# Changes to a minibinder against an SDR family oxidoreductase

The target was an SDR family NAD(P)-dependent oxidoreductase from Pseudomonadota, possibly a single domain of it.

Target sequence: MNSNHSSLAEQHAVVTGGGSGIGAAIAEALLRVGARVTLMGRNAERLEMQREKCHTLGDVASITVDVTQEESVAKAFSKAGAVDILINNAGQAQAAPFTHTDMTLWQRMLDVNLTGVFLGTRAVLPGMLERKNGRIVNVASTAGQIGYAYVAAYCAAKHGVIGLTRSLALEVATKGITVNAVCPGYTET

Starting binder sequence: VRYIRYYLDKNGEVKKEEKEVEDDDDDEDLVVAAVIFYLRFNTDDDDEDPEDVIRRLRRELRAQ

Nothing was tested at the bench; all structures and effects on binding are a model's predictions.

## The strands and the first helix

The first variant changed the binder by Tyr3→Asn + Arg5→Lys + Tyr38→Trp, and computed binding went down sharply. Tyr3 and Arg5, in strand 1, had only grazed the target. Tyr38, in helix 1, had packed against target Val137, Asn180 and Ala181 and hydrogen-bonded to the Ala181 backbone. The variant could not be placed reliably on the target. Tryptophan may have been too bulky, but that is a guess. The starting design remained the baseline for comparison.

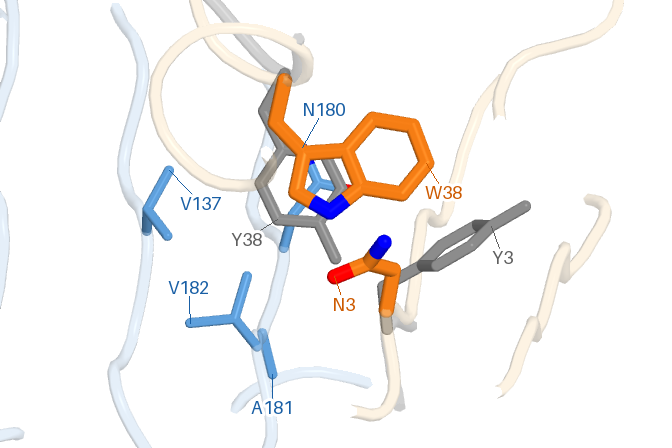
Tyr38→Trp and Tyr3→Asn near target Val137, Asn180, Ala181 and Val182, with old side chains gray, new ones orange and target residues blue. Here and below, any dashes link polar atoms that lie close in one sampled model; the discussion ignores those that don't recur across predictions.

With Ile4→Thr + Val14→Ile + Val32→Leu, predicted binding was weaker. In strand 1, threonine kept the backbone hydrogen bond to target Ala181 but lost isoleucine's packing against Ile162 and Ala181. Ile14, in strand 2, added target Leu170 to its Ala173 contact, while Leu32 still lay against target Ala25 and Ile26. The smaller, more polar residue at position 4 was the likeliest cause.

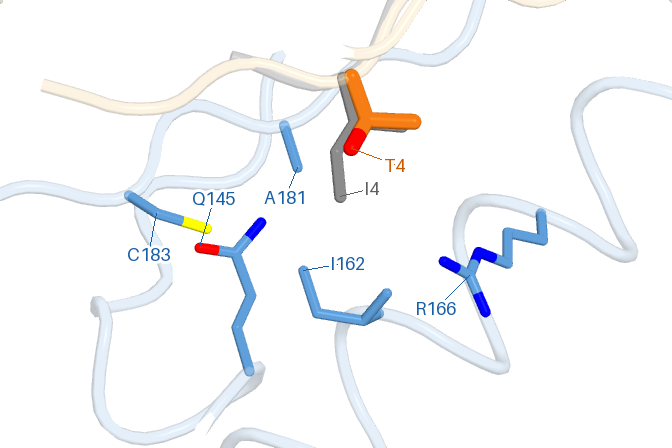
Ile4→Thr with target Ile162, Ala181 and their neighbors.

Arg2→Met + Glu18→Asn left predicted binding about the same and was not kept. Methionine gave up arginine's hydrogen bond to target Gln145, but retained the packing there and the backbone bond to Cys183. In strand 2, neutral Asn18 lost the salt bridge to target Arg166. Neither polar interaction seemed essential in this combination.

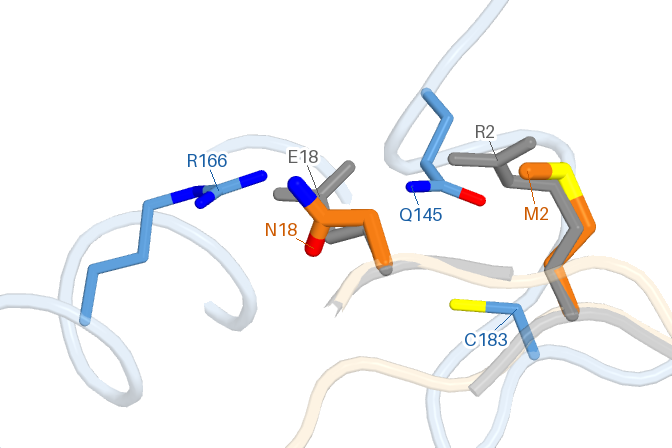
Arg2→Met and Glu18→Asn with target Gln145, Arg166 and Cys183.

The predicted effect of Val35→Met + Asn42→Gln was negative. In helix 1, methionine reached beyond target Ile26 to Ile87 and Val137. Gln42, in the following loop, packed against and hydrogen-bonded to target Arg135, which asparagine had only brushed. However, binder Ile4 no longer packed against target Ala181, so the longer side chains may have shifted the fit of strand 1.

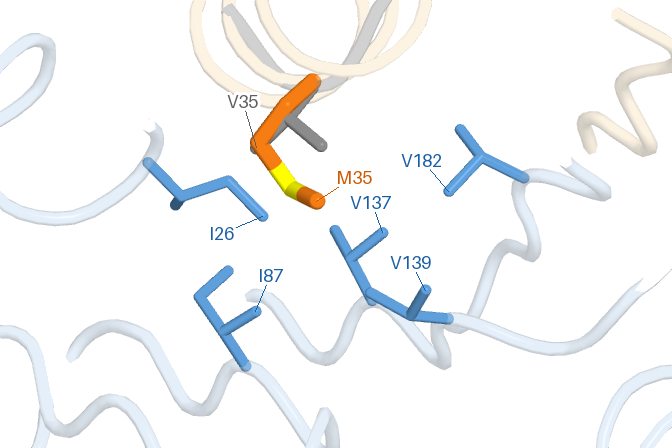
Val35→Met among target Ile26, Ile87, Val137, Val139 and Val182.

For Arg2→Tyr + Ile36→Leu, computed binding went up, and this variant became the baseline. Tyrosine lacked arginine's hydrogen bond to target Gln145, but packed against both Gln145 and Cys183 with the backbone bond intact. Leu36, in helix 1, only skimmed target Ala29, where isoleucine had packed. The broad aromatic ring seemed the more plausible source of the gain, although neither change was tested alone.

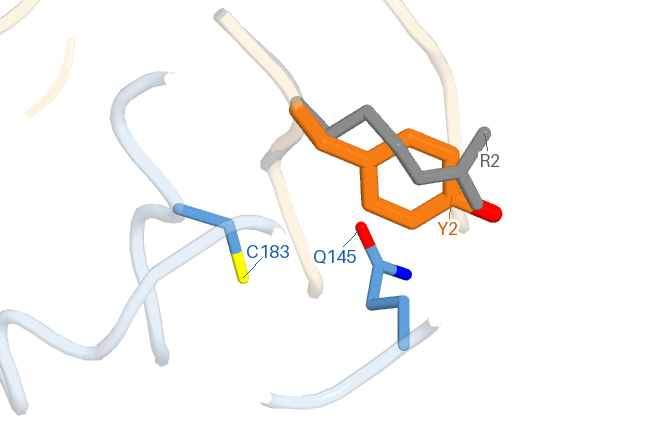
Arg2→Tyr beside target Gln145 and Cys183.

Tyr2→Gln + Arg56→His was expected to reduce affinity. Glutamine held on to target Gln145 and the backbone bond to Cys183, but no longer packed against the cysteine. Position 56, in helix 2, had no lasting contact with the target in either form, which pointed toward the missing ring as the cause.

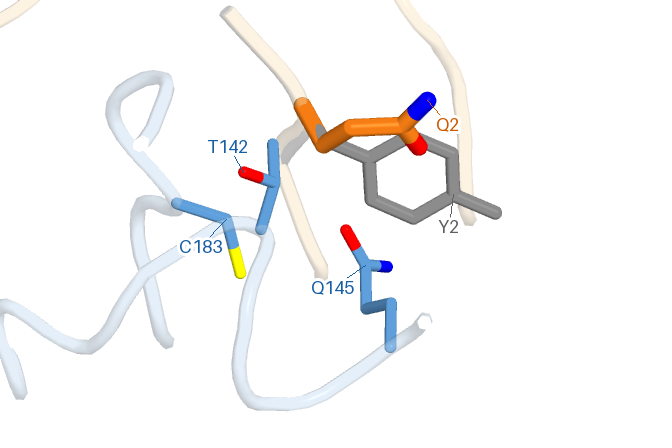
Tyr2→Gln with target Thr142, Gln145 and Cys183.

## The loop after helix 1 and the strand contacts

Ile4→Glu + Arg40→Tyr + Arg56→Tyr gave a large predicted loss. Glu4 kept its backbone bond but traded packing on target Ile162 and Ala181 for packing and a salt bridge with Arg166. At the end of helix 1, Tyr40 preserved arginine's contacts with target His5 and Leu8 and added a hydrogen bond to the Ser6 backbone. Tyr56 stayed clear of the target. Placing a charge at a hydrophobic site probably cost more than the new bonds returned.

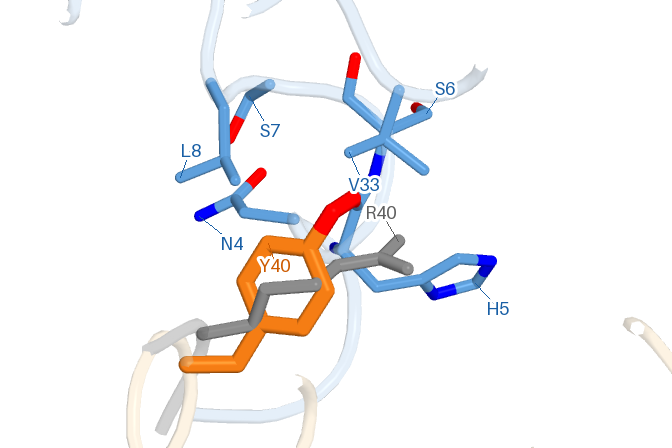
Arg40→Tyr near target Asn4, His5, Ser6 and Leu8.

Phe41→Tyr alone made no appreciable difference to computed binding and was set aside. This loop phenylalanine had rested on target His5, whereas tyrosine found no steady partner. Elsewhere, binder Leu8 picked up target Ala173. The His5 contact appeared to be worth little on this baseline.

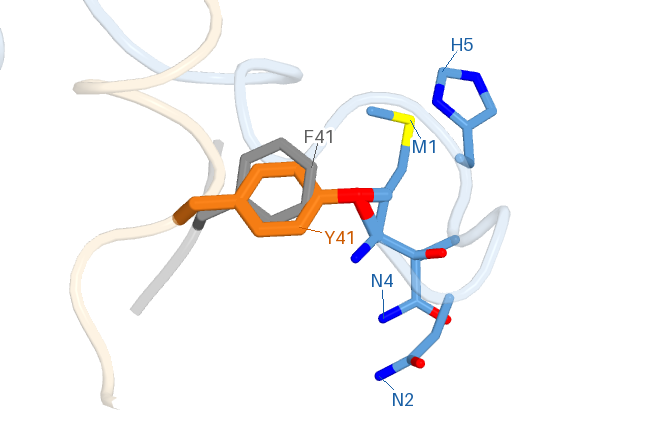
Phe41→Tyr near target Met1, Asn2, Asn4 and His5.

Predicted binding also held level with Tyr6→Thr + Asn42→His + Arg56→Ala, and the baseline stood. In strand 1, threonine lost the ring's contacts with target Arg166 and Leu170, but kept the Ala169 packing and the backbone bond to Asn180. His42 merely brushed target Arg135, and Ala56 made no stable contact. A large side chain at position 6 therefore looked dispensable.

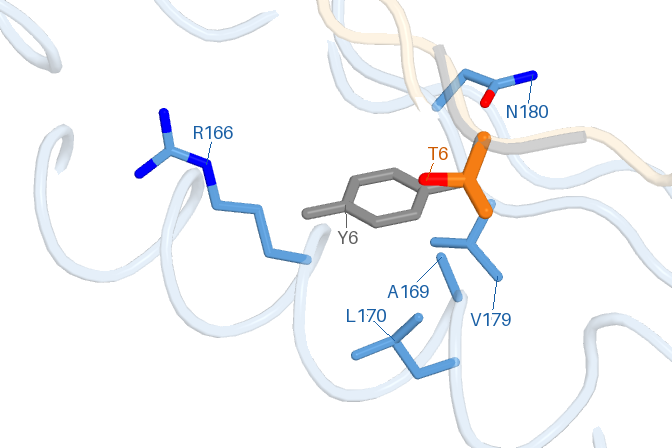
Tyr6→Thr with target Arg166, Ala169, Leu170 and Asn180.

Glu18→Met + Asn42→Ser produced a predicted loss. Uncharged methionine gave up the salt bridge and only grazed target Arg166 and Gln145. Position 42 had no steady contact before or after, and binder Tyr2 gained target Thr142. The salt bridge may have mattered, but the Asn18 variant had lost it without a net penalty, so these contacts did not settle the cause.

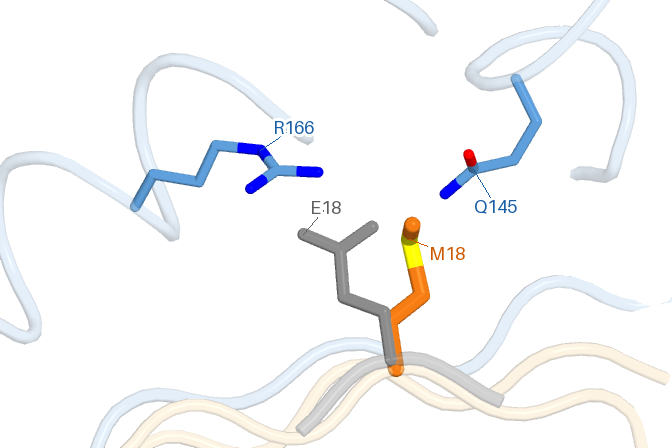
Glu18→Met near target Gln145 and Arg166.

Computed binding went down with Tyr2→Met + Arg40→Lys + Arg56→Gln. Methionine touched the same target residues as tyrosine, Gln145 and Cys183. Lys40 lost arginine's hydrogen bond to the target His5 backbone and its packing on His5 and Leu8, settling against Ser6 instead. Position 56 remained out of contact. Either the looser hold at position 40 or the exchange of a rigid ring for a flexible chain could have been responsible.

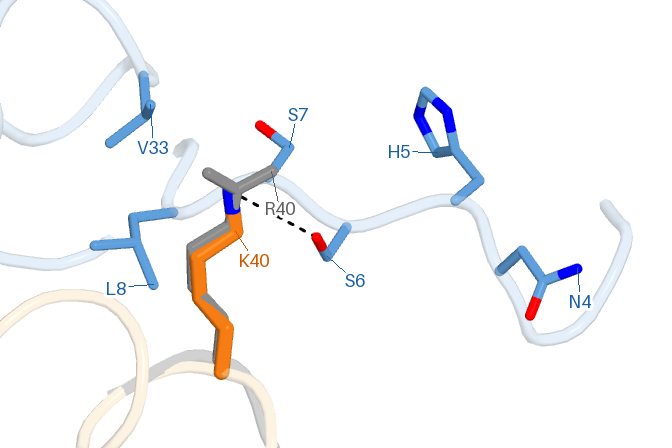
Arg40→Lys near target His5, Ser6, Ser7 and Leu8.

The predicted effect of Phe41→Pro was neutral, and it was not carried forward. Proline dropped the contact with target His5 and made no replacement. Its tolerance again suggested that the phenylalanine ring contributed little, and that the loop could accommodate a constrained backbone.

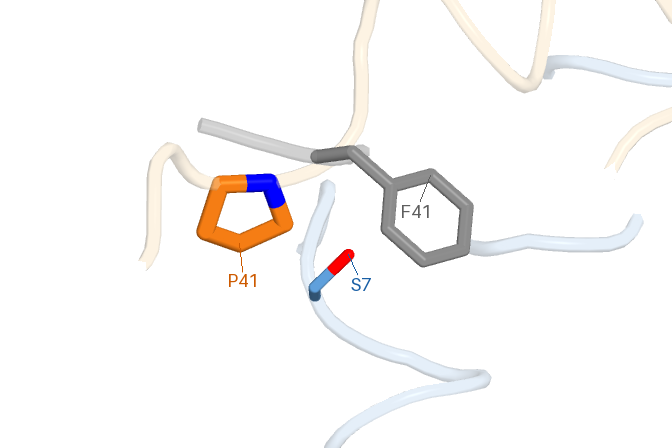
Phe41→Pro near target Ser7, with the old binder laid onto the new pose.

## Helix 1 and its flanking contacts

Predicted binding was weaker for Tyr2→His + Glu28→Ile + Leu36→Ala. Histidine retained tyrosine's contacts and added a hydrogen bond to target Gln145. In helix 1, Ile28 only grazed target Ala25, where glutamate had packed, and Ala36 lost leucine's light contacts with target Ala29, Leu30 and Val33. Binder Asp25 gained a backbone bond to target Gly185. Less hydrophobic surface at positions 2 and 36 may have outweighed the added bonds.

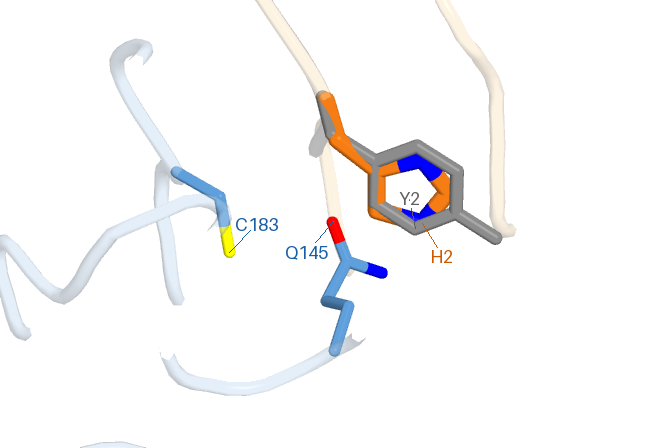
Tyr2→His beside target Gln145 and Cys183.

Tyr38→Leu was expected to enhance affinity and became part of the baseline. Leucine kept the packing on target Val137 and Asn180 but lost all contact with Ala181, including the hydrogen bond. Meanwhile, binder Val35 and Leu39 both reached target Val137, and binder Leu8 reached Ala173. A smaller hydrophobic side chain apparently let the helix sit closer, which also fitted the large predicted loss of the tryptophan variant.

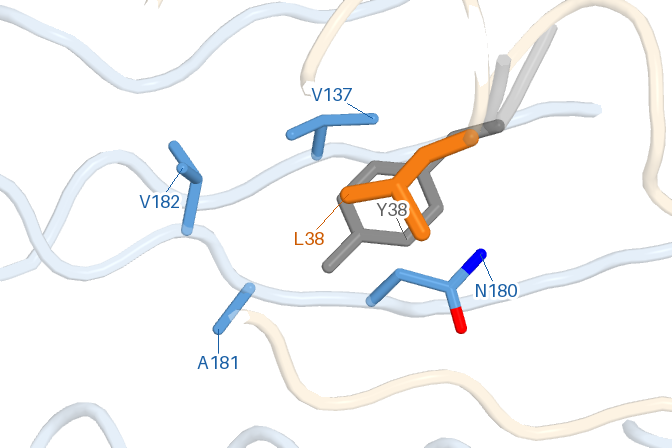
Tyr38→Leu among target Val137, Asn180, Ala181 and Val182.

Asp26→Ser + Phe41→Tyr + Asp46→Thr brought a predicted gain, and all three changes were kept. Ser26, in the loop before helix 1, lost aspartate's hydrogen bond to the target Gly185 backbone, but binder Asp25 now packed there and formed a backbone bond. Positions 41 and 46 had lacked steady contacts on this baseline. Now Tyr41 packed against target Asn4 and His5 and hydrogen-bonded to His5, while Thr46 also met Asn4.

Removing negative charges from these acidic loops may have helped them settle. Tyr41 alone had been neutral on an earlier baseline, so no individual change could take the credit.

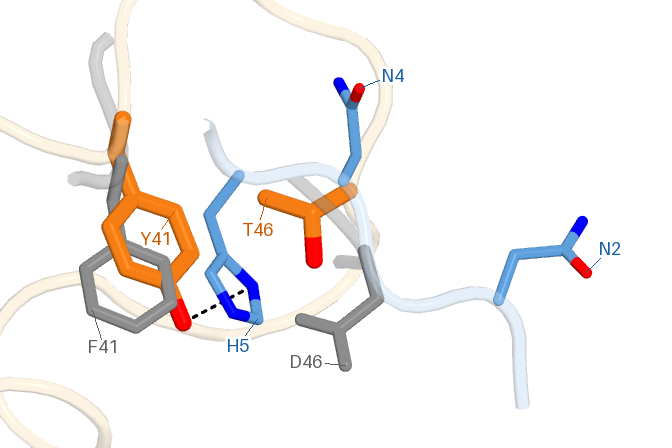
Phe41→Tyr and Asp46→Thr near target Asn2, Asn4 and His5.

On its own, Glu28→Ile left computed binding essentially unchanged and was not adopted. Isoleucine again exchanged glutamate's packing on target Ala25 for glancing contacts with Ile22 and Ala25, and binder Leu8 touched target Thr174. Added hydrophobicity seemed to offer little where the side chain hardly reached the target.

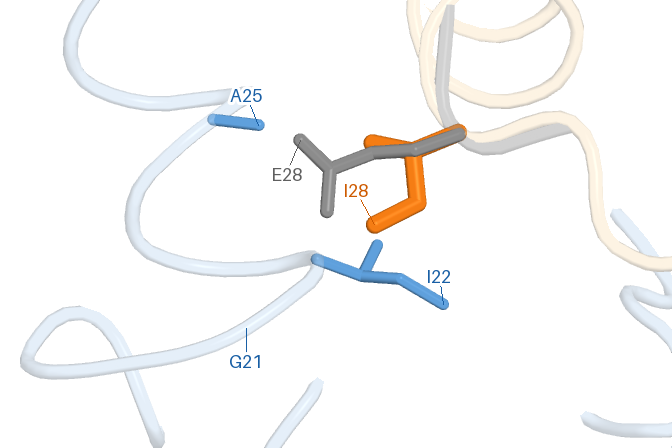
Glu28→Ile near target Gly21, Ile22 and Ala25.

For Ile4→Asn + Asp25→Gln + Gln64→Val, the predicted effect was negative. Asn4 kept the backbone bond and the contact with target Ile162, and hydrogen-bonded to Gln145, but lost packing on Ala181. Gln25 let go of target Gly185. At the binder's C-terminus, valine still packed on target Arg32 but could not supply glutamine's side-chain hydrogen bond. Binder Arg40 also lost packing on target His5. Any of these losses could have contributed.

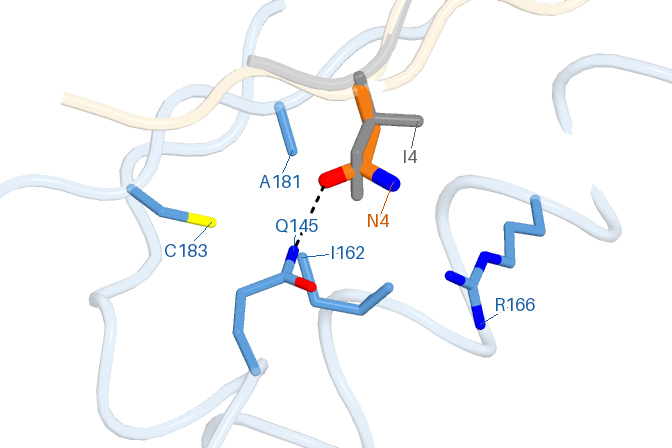
Ile4→Asn with target Gln145, Ile162, Ala181 and their neighbors.

## The overall interface

The best design carried Arg2→Tyr + Asp26→Ser + Ile36→Leu + Tyr38→Leu + Phe41→Tyr + Asp46→Thr. Its predicted binding was far stronger than that of the start, and its interface was modelled with confidence.

Final binder sequence: VYYIRYYLDKNGEVKKEEKEVEDDDSDEDLVVAAVLFLLRYNTDDTDEDPEDVIRRLRRELRAQ

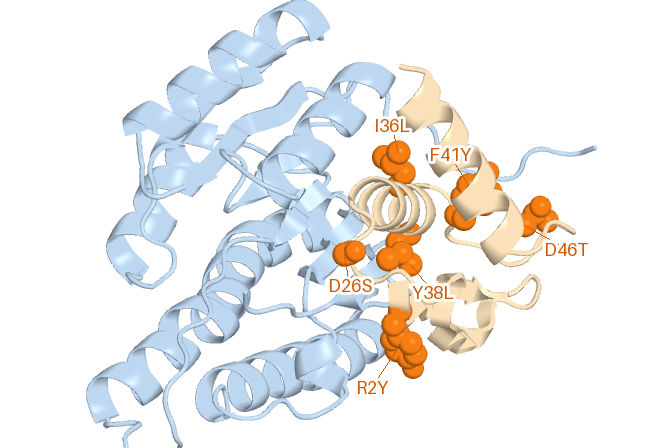
The whole final complex, with the target pale blue, the binder pale orange and side chains that differ from the start as orange spheres.

## What the target wants from a binder

The predictions favored a strand whose backbone bonds to target Asn180, Ala181 and Cys183 through binder positions 6, 4 and 2. Position 2 did best as tyrosine, against target Gln145 and Cys183. Position 4 favored hydrophobic isoleucine against target Ile162 and Ala181: every variant with a polar or charged residue there gave a predicted loss, though each included other changes. Position 6 tolerated a smaller side chain.

Along helix 1, the predictions favored moderately sized aliphatic residues. Binder Val31, Val32, Val35, Leu36, Leu38 and Leu39 covered the target surface around Ile22, Ile26, Ala29, Ile85 and Val137. The clearest evidence was at position 38, where leucine in place of tyrosine was enough for a predicted gain.

At the edges, the favored design held the target's N-terminal segment with Arg40, Tyr41 and Thr46, and target Gly185 with Asp25. It also retained the salt bridge from Glu18 to target Arg166, although its value was uncertain. Positions 28 and 41 tolerated substitution.

The predictions argued against an aromatic ring at position 38 and, less directly, against lengthening Val35 or replacing Arg40. Above all, they discouraged giving up close hydrophobic packing for an extra hydrogen bond or salt bridge.